# Substitutions at the interface between a minibinder and a BolA family protein

The starting design was an 89-residue minibinder that sat with its fourth β-strand paired against a strand of the target, a BolA family transcriptional regulator from Alphaproteobacteria. All structures and binding outcomes described here were predicted by computation, and none was measured.

Target sequence: MNRDSRKERIEKTLQSFFSPKLLIVRDDSKKHEGHNQIGEHEKETHFYIQMRLNDHKTTNKVNLHRKVYSLLNSEFSSGLHALELDIKSI

Starting design: MEEEEYEELEEEQYIEYEGDGIKFYIYITRYLNPNGYIYIIWIYDNNDEDEDRAVVRSILERFPKDDEESLKKAYERAKEKIKKILEKQ

Co-folded model of the target and the binder:
């Protein structure tokens, strides 16, 4: 049984839907530890995503951000606590 | 359509933050669902380098409580991010 990490699942989902020219998915979970990790069961809780899309000519960025959150909704249900998005068209 | 039980809380807050002559605007949209509170922190600027006044960054974060401390953390995260954006420009 082969289980992808959250990072790998996010990469596959966004690559499949957007076919971006650039996609960076970075696990920032260590920057956001509030306490000692003793008893911590959650990993891959905080991510940063940089995505650069083909020129979609005045695409509404709010809609792009909301689409990413929608595509990744299952990750928020399974332990993703925070996601930062940096999306531009080039 | 997922999480039909989203309930948008009416309180959107708007803060100006200025660095290096560039103004940023921070909105926080807050939602309640059965699993807790969800904040989407929107950061806008008026820098017109092909981006216009659109979103520069957004951050979605889950909070166990919808209180003043959570809002403060959300704003501090946005301000910290703005400082990092300015350092790269």
């Amino acid at each position: 049984m082969n289980r992808d990490s959250r990072k790998e699942r996010i990469e596959k989902t966004l690559q499949s839907f957007f076919s971006p020219k650039l996609l960076i998915v970075r696990d920032d979970s260590k920057k956001h530890e509030g306490h000692n990790q003793i008893g911590e069961h959650e990993k891959e809780t905080h991510f940063y995503i940089q995505m650069r899309l083909n020129d979609h000519k005045t695409t509404n960025k709010v809609n792009l951000h909301r689409k990413v959150y929608s595509l990744l909704n299952s990750e928020f249900s399974s332990g993703l606590h925070a996601l930062e998005l940096d999306i531009k068209s080039i | 359509m997922e999480e039909e039980e989203y309930e948008e809380l009416e309180e959107e807050q708007y803060i100006e933050y200025e660095g290096d002559g560039i103004k940023f605007y921070i909105y926080i949209t807050r939602y309640l669902n059965p699993n807790g509170y969800i904040y989407i922190i929107w950061i806008y600027d008026n820098n017109d380098e092909d981006e216009d006044r659109a979103v520069v960054r957004s951050i979605l974060e889950r909070f166990p409580k919808d209180d003043e401390e959570s809002l403060k953390k959300a704003y501090e995260r946005a301000k910290e991010k703005i400082k990092k954006i300015l350092e790269k420009q």

Target residues are labelled as such throughout, and all others belong to the binder. The backbones of S58, L60 and R62 were hydrogen-bonded to those of target L85, L83 and H81, respectively. Beside this pairing, R57 formed salt bridges with target E84 and D86, and K81 formed another with target E84.

The binder also covered a helical face of the target. W42 lay across target V62, H65 and R66, V55 against target K61 and H65, I40 against target Y69, and L60 against target Y69 and F76. The S58 hydroxyl formed hydrogen bonds with target H65 and Y69.

## The paired strand and the helical face

The first candidate carried Y31Q/L60I/R77E/K81R, and its modelled interface deteriorated relative to the starting design. I60 kept the contacts of leucine and also touched target L83, while R81 preserved the salt bridge to target E84. Only marginal contacts disappeared, those of Y31 with target R66 and of R77 with target H32, so the contacts did not readily explain the decline.

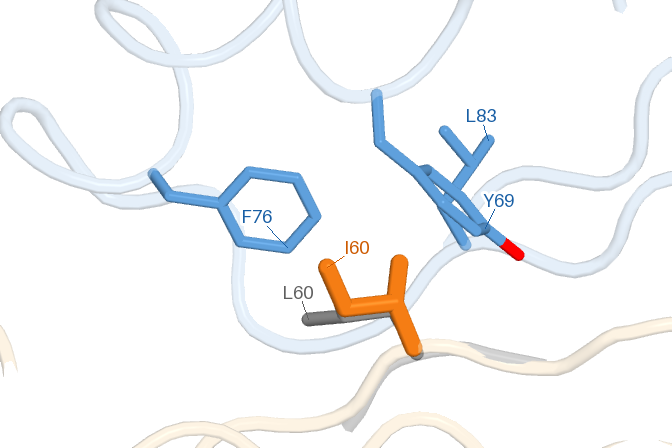
L60I beside target Y69, F76 and L83, with the old side chain in gray, the new one in orange and target residues in blue. Throughout, dashed lines are the polar contacts of just the one model drawn; the description keeps to bonds found in a majority of the models.

With I40N/R57K/L60M/E61Y, the modelled interface deteriorated sharply. The polar N40, on the third strand, only grazed the ring of target Y69, and K57 kept a salt bridge to target E84 but not to target D86. Lysine probably spans two carboxylates less easily than the broad guanidinium group of arginine. M60 and Y61 retained the earlier contacts, and gains elsewhere, including I38 against target F76, did not compensate.

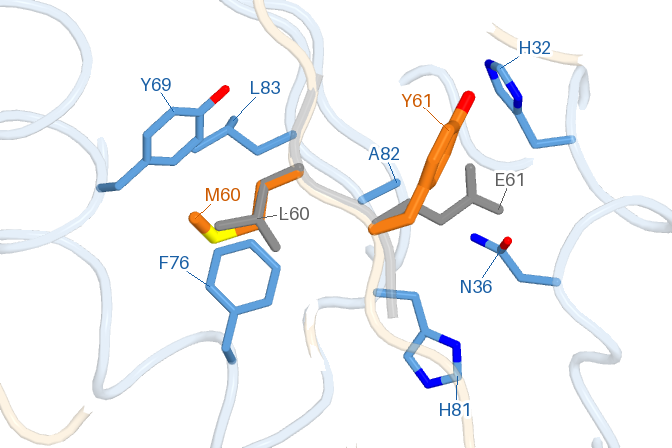
L60M and E61Y with nearby target residues, including Y69, F76, A82 and L83.

W42L/K79L also caused a large deterioration in the modelled interface. Where the tryptophan on the third strand had covered target V62, H65 and R66, leucine reached only target V62, and I59 lost its contact with target E84. Position 79, in the binder's helix, had no stable target contact before or after, making the loss of the broad indole ring the likelier cause.

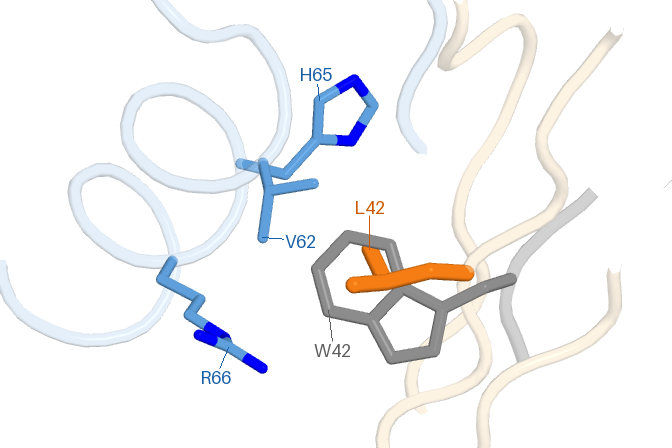
W42L against target V62, H65 and R66.

The modelled interface was essentially unchanged by A54S/K72E, which was not carried forward. S54, in the loop before the fourth strand, brushed target K61, whereas alanine had made no lasting contact. So light a touch apparently added little. Position 72 in the helix stayed clear of the target with either charge.

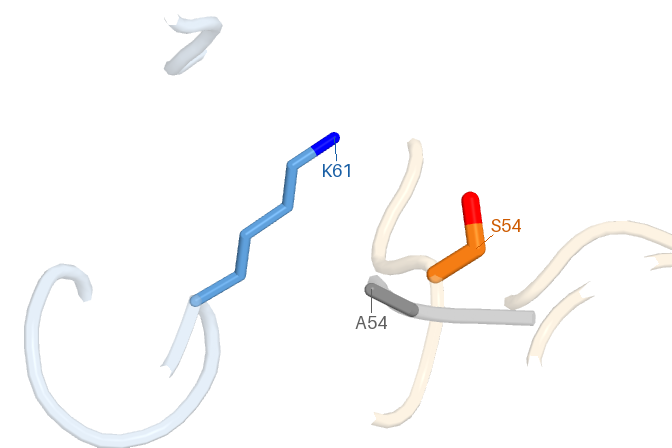
A54S beside target K61.

For E61D/R62P, the modelled interface deteriorated severely, and the binder could no longer be placed reliably. E61 had rested on target A82, while R62 had touched target F76 and paired with the backbone of target H81. Proline lacks an amide hydrogen and restricts the backbone, so it plausibly disrupted this end of the pairing, although aspartate, a poor strand former, may have contributed.

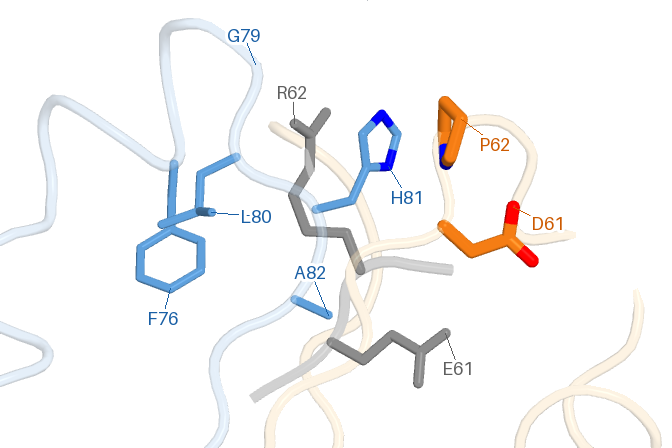
R62P and E61D laid onto the earlier design's pose, near target F76, H81 and A82.

E3T/A54L/S58M/L60W likewise produced a steep deterioration of the modelled interface, with no dependable binding arrangement. The loop residues E3 and A54 had made no stable target contacts, but S58 and L60 had sat in the middle of the paired strand, facing target H65, Y69 and F76. Methionine removed a hydrogen-bonding hydroxyl, and both strand substitutions added bulk where there was probably little room.

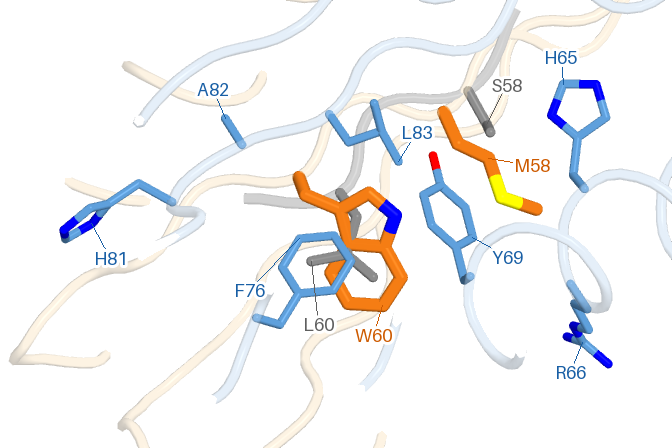
L60W and S58M laid onto the earlier design's pose, among target H65, Y69, F76 and L83.

The modelled interface deteriorated with A54Y/L60F. Y54 found no steady partner. F60 still lay against target Y69 and F76 and paired with target L83, but the backbones of both F60 and S58 lost their hydrogen bonds to target Y69. The larger ring may have nudged that tyrosine away from the strand.

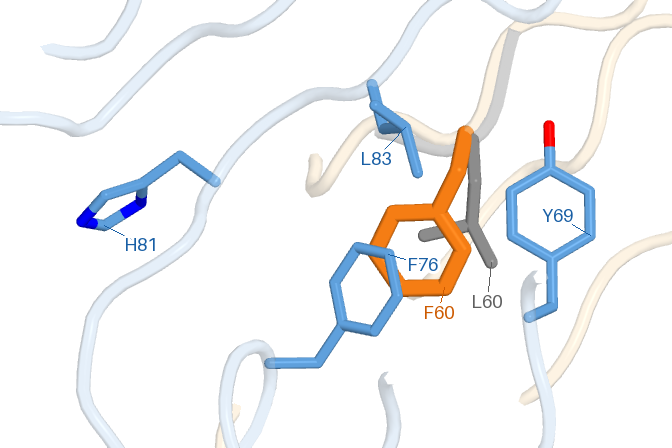
L60F among target Y69, F76, H81 and L83.

E51D/E61Q left the modelled interface much as it was and was not retained. Q61 touched target A82 as glutamate had, suggesting that the negative charge there mattered little. Loop position 51 remained out of contact, and a new hydrogen bond from the neighbouring D52 to the backbone of target K61 brought no evident benefit.

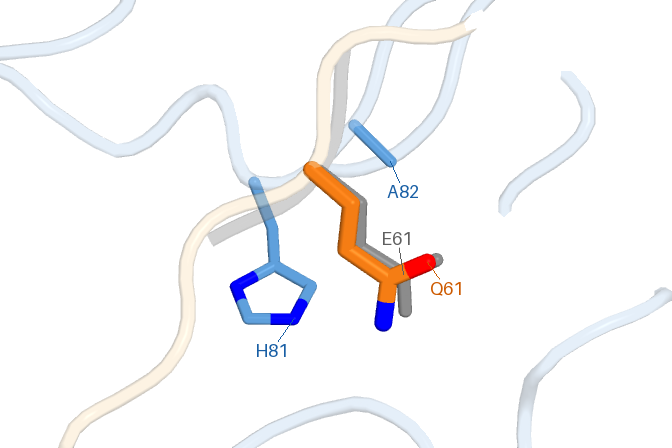
E61Q next to target H81 and A82.

In the L60I/R77N candidate, the modelled interface deteriorated. I60 maintained the strand pairing and the nonpolar contacts with target Y69 and F76, but the backbone hydrogen bonds from positions 58 and 60 to target Y69 were lost. A β-branched side chain may fit this site less well than leucine. However, both isoleucine candidates also removed R77 and its faint contact with target H32, so the effects could not be separated.

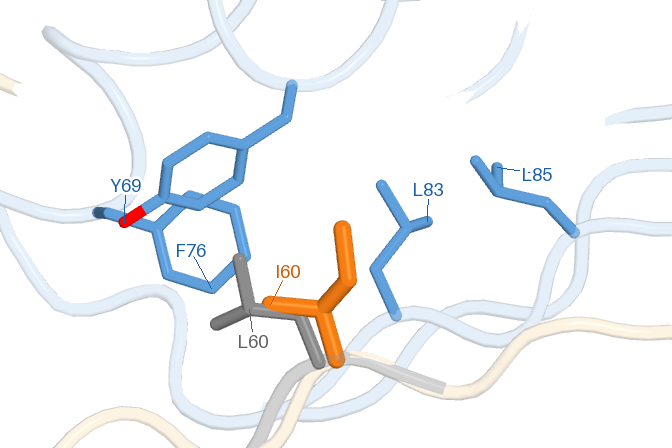
L60I with target Y69, F76, L83 and L85.

When E2V/E3Y/R57P/R77L was introduced, the modelled interface deteriorated greatly and no trustworthy placement emerged. Of the replaced residues, only R57 had been firmly engaged, through its salt bridges to target E84 and D86. Proline removed that charge and may also have distorted the strand just before S58, which had paired with target L85.

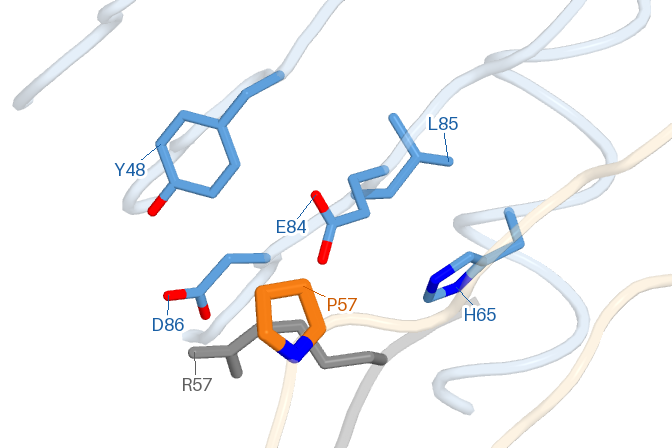
R57P with surrounding target residues, including E84, L85 and D86.

## The loops and the rim of the interface

With E3P/A54D, the modelled interface improved, and this candidate replaced the starting design as the best design so far. D54 formed a salt bridge with target K61, which alanine had not engaged and serine had only brushed. A short acidic side chain suits such a neighbouring lysine. Position 3 had no stable contact in either form, so the salt bridge was the more obvious explanation, although proline may have helped by stiffening the N-terminal loop.

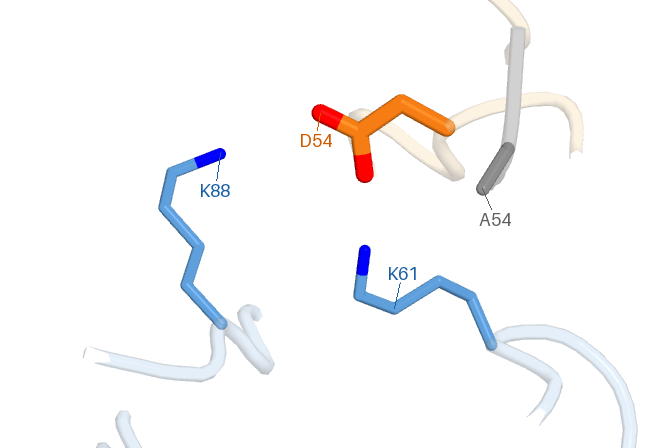
A54D with target K61 and K88.

On this new background, E2R/Y6F/Y31W/S58A made the modelled interface deteriorate. In the best design so far, Y6 formed a hydrogen bond with target N73, Y31 with target R66, and S58 with target H65 and Y69. The substitutions removed these hydroxyls and their bonds, leaving F6 against target Y69, W31 against target R66 and Y69, and A58 against target H65. The binder shifted and I40 left target Y69, although A58 still paired with target L85. The new contacts apparently could not replace those lost.

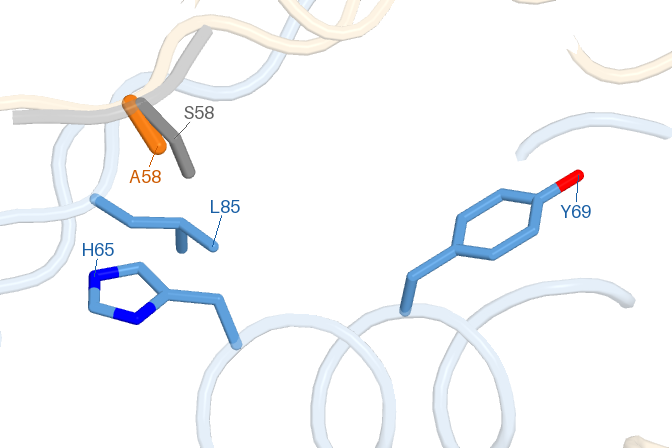
S58A beside target H65, Y69 and L85.

Y6F/I40L/D48E/F63L made no appreciable difference to the modelled interface and was set aside. L40 lay against target Y69 as isoleucine had, suggesting that either aliphatic side chain could serve. F6 gave up the hydrogen bond to target N73, and positions 48 and 63 remained out of contact. The tolerance of Y6F here hinted that the preceding decline arose from the other substitutions.

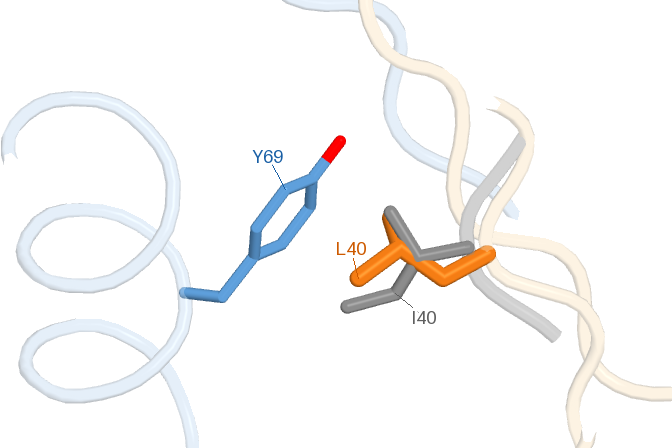
I40L against target Y69.

The modelled interface held steady with E5N/K73F, and neither substitution was kept. N5, in the N-terminal loop, lost a glancing contact with target N73, while helix position 73 engaged the target neither as lysine nor as phenylalanine. The added aromatic ring thus had no partner, and a new contact between R62 and target H81 had no apparent effect.

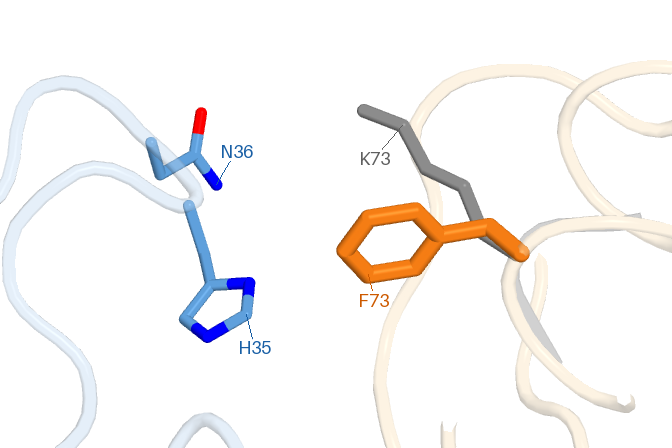
K73F with target H35 and N36.

E2D/E61L also left the modelled interface about the same and was not adopted. Position 2 exchanged a faint contact with target S70 for one with target N73. L61 only skimmed target H81 and A82, whereas glutamate had rested on the latter. As with glutamine earlier, the result suggested that the side chain at this strand position contributed little.

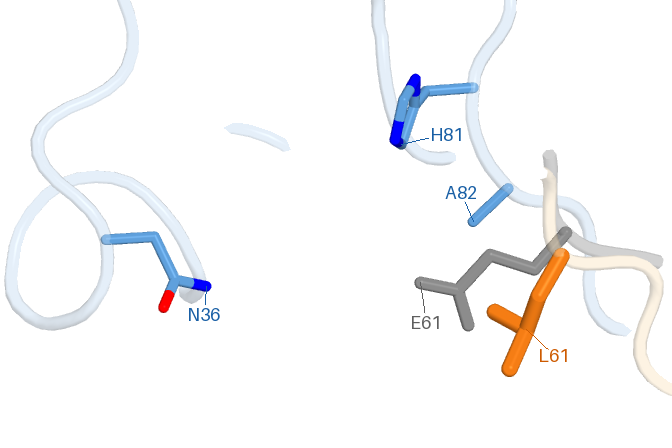
E61L near target N36, H81 and A82.

## The ends of the paired strand and their surroundings

E2G/Y27E/D54N/R62I improved the modelled interface and became the best design so far. I62 gave up arginine's contacts with target F76 but kept the backbone pairing with target H81, adding a further hydrogen bond and side-chain contact with that histidine. Isoleucine favors strand conformations and may have steadied this end of the pairing.

At the other end, N54 replaced the salt bridge to target K61 with a hydrogen bond, and D52 settled against target N60, while Y44 lost contact with target V62. G2 only grazed target N73, and position 27 stayed out of contact. No single substitution could be credited.

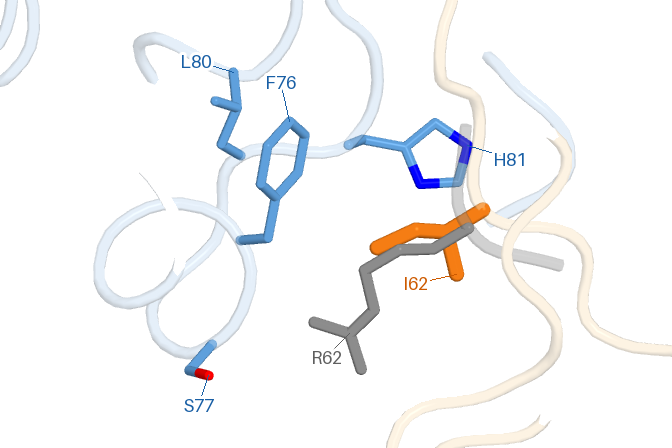
R62I among target F76, S77, L80 and H81.

Relative to that design, the modelled interface deteriorated markedly with M1T/W42H/D52H/V55H. H42 touched only target H65 and H55 only target K61, so neither covered target V62 as tryptophan and valine had. Hydrogen bonds from the M1 backbone to target N73 and from D52 to target N60 also disappeared. The binder shifted, separating I40 from target Y69 and breaking the bond between N54 and target K61. The polar imidazoles were probably poor replacements for the nonpolar surface against the target helix.

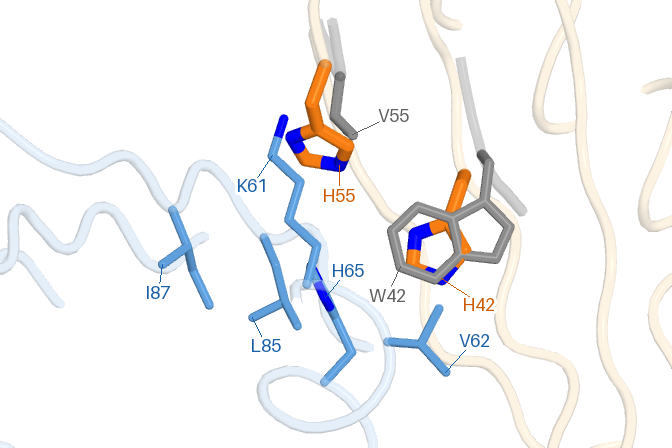
V55H and W42H near target K61, V62 and H65, with the old binder laid onto the new pose.

E4L/D52E had little net effect on the modelled interface and was not carried forward. The longer E52 still touched target N60 but no longer formed a hydrogen bond with it. L4 gained a contact with target R66 and P3 with target N73, while Y31 lost its hydrogen bond to target R66. These peripheral gains and losses may have cancelled.

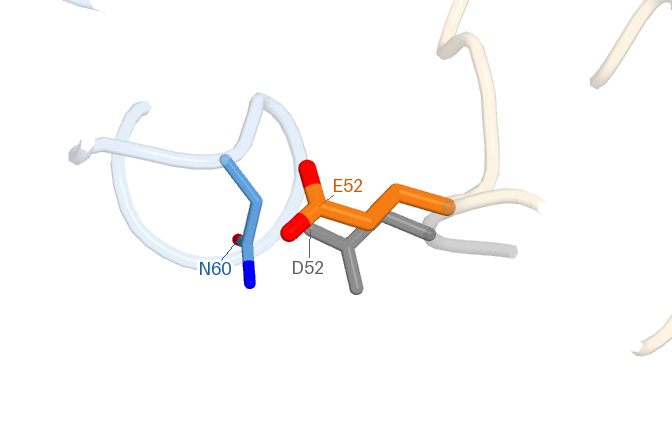
D52E beside target N60.

## The whole interface

The best design overall came from E3P/A54D followed by E2G/Y27E/D54N/R62I, and so differed from the start by E2G/E3P/Y27E/A54N/R62I. Its modelled interface was greatly improved over that of the starting design and was predicted with confidence.

Final design: MGPEEYEELEEEQYIEYEGDGIKFYIEITRYLNPNGYIYIIWIYDNNDEDEDRNVVRSILEIFPKDDEESLKKAYERAKEKIKKILEKQ

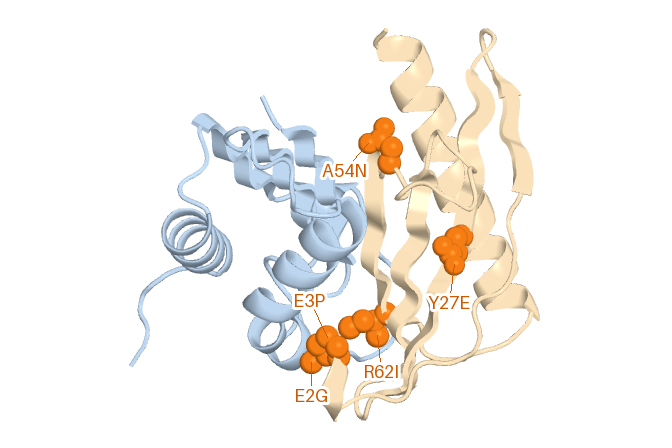
The final complex, with the target in pale blue, the binder in pale orange and side chains that differ from the start as orange spheres.

Because substitutions always came in groups, the preferences of individual positions remained inferences. The predictions favored a binder strand paired with target L85, L83 and H81 through positions 58, 60 and 62. Along it, they favored arginine at 57 to span target E84 and D86, a small hydroxyl at 58 for target H65 and Y69, and leucine at 60 against target Y69 and F76. Isoleucine suited position 62, position 61 tolerated glutamine or leucine, and a basic residue at 81 supplied a further salt bridge to target E84.

Against the target's helical face, the predictions favored an aliphatic residue at 40, the broad ring of tryptophan at 42, valine at 55, and aspartate or asparagine at 54 as a partner for target K61. They disfavored proline in the paired strand, larger or β-branched replacements for L60, loss of the S58 hydroxyl, smaller side chains at 42, and polar ones at 40 or 55.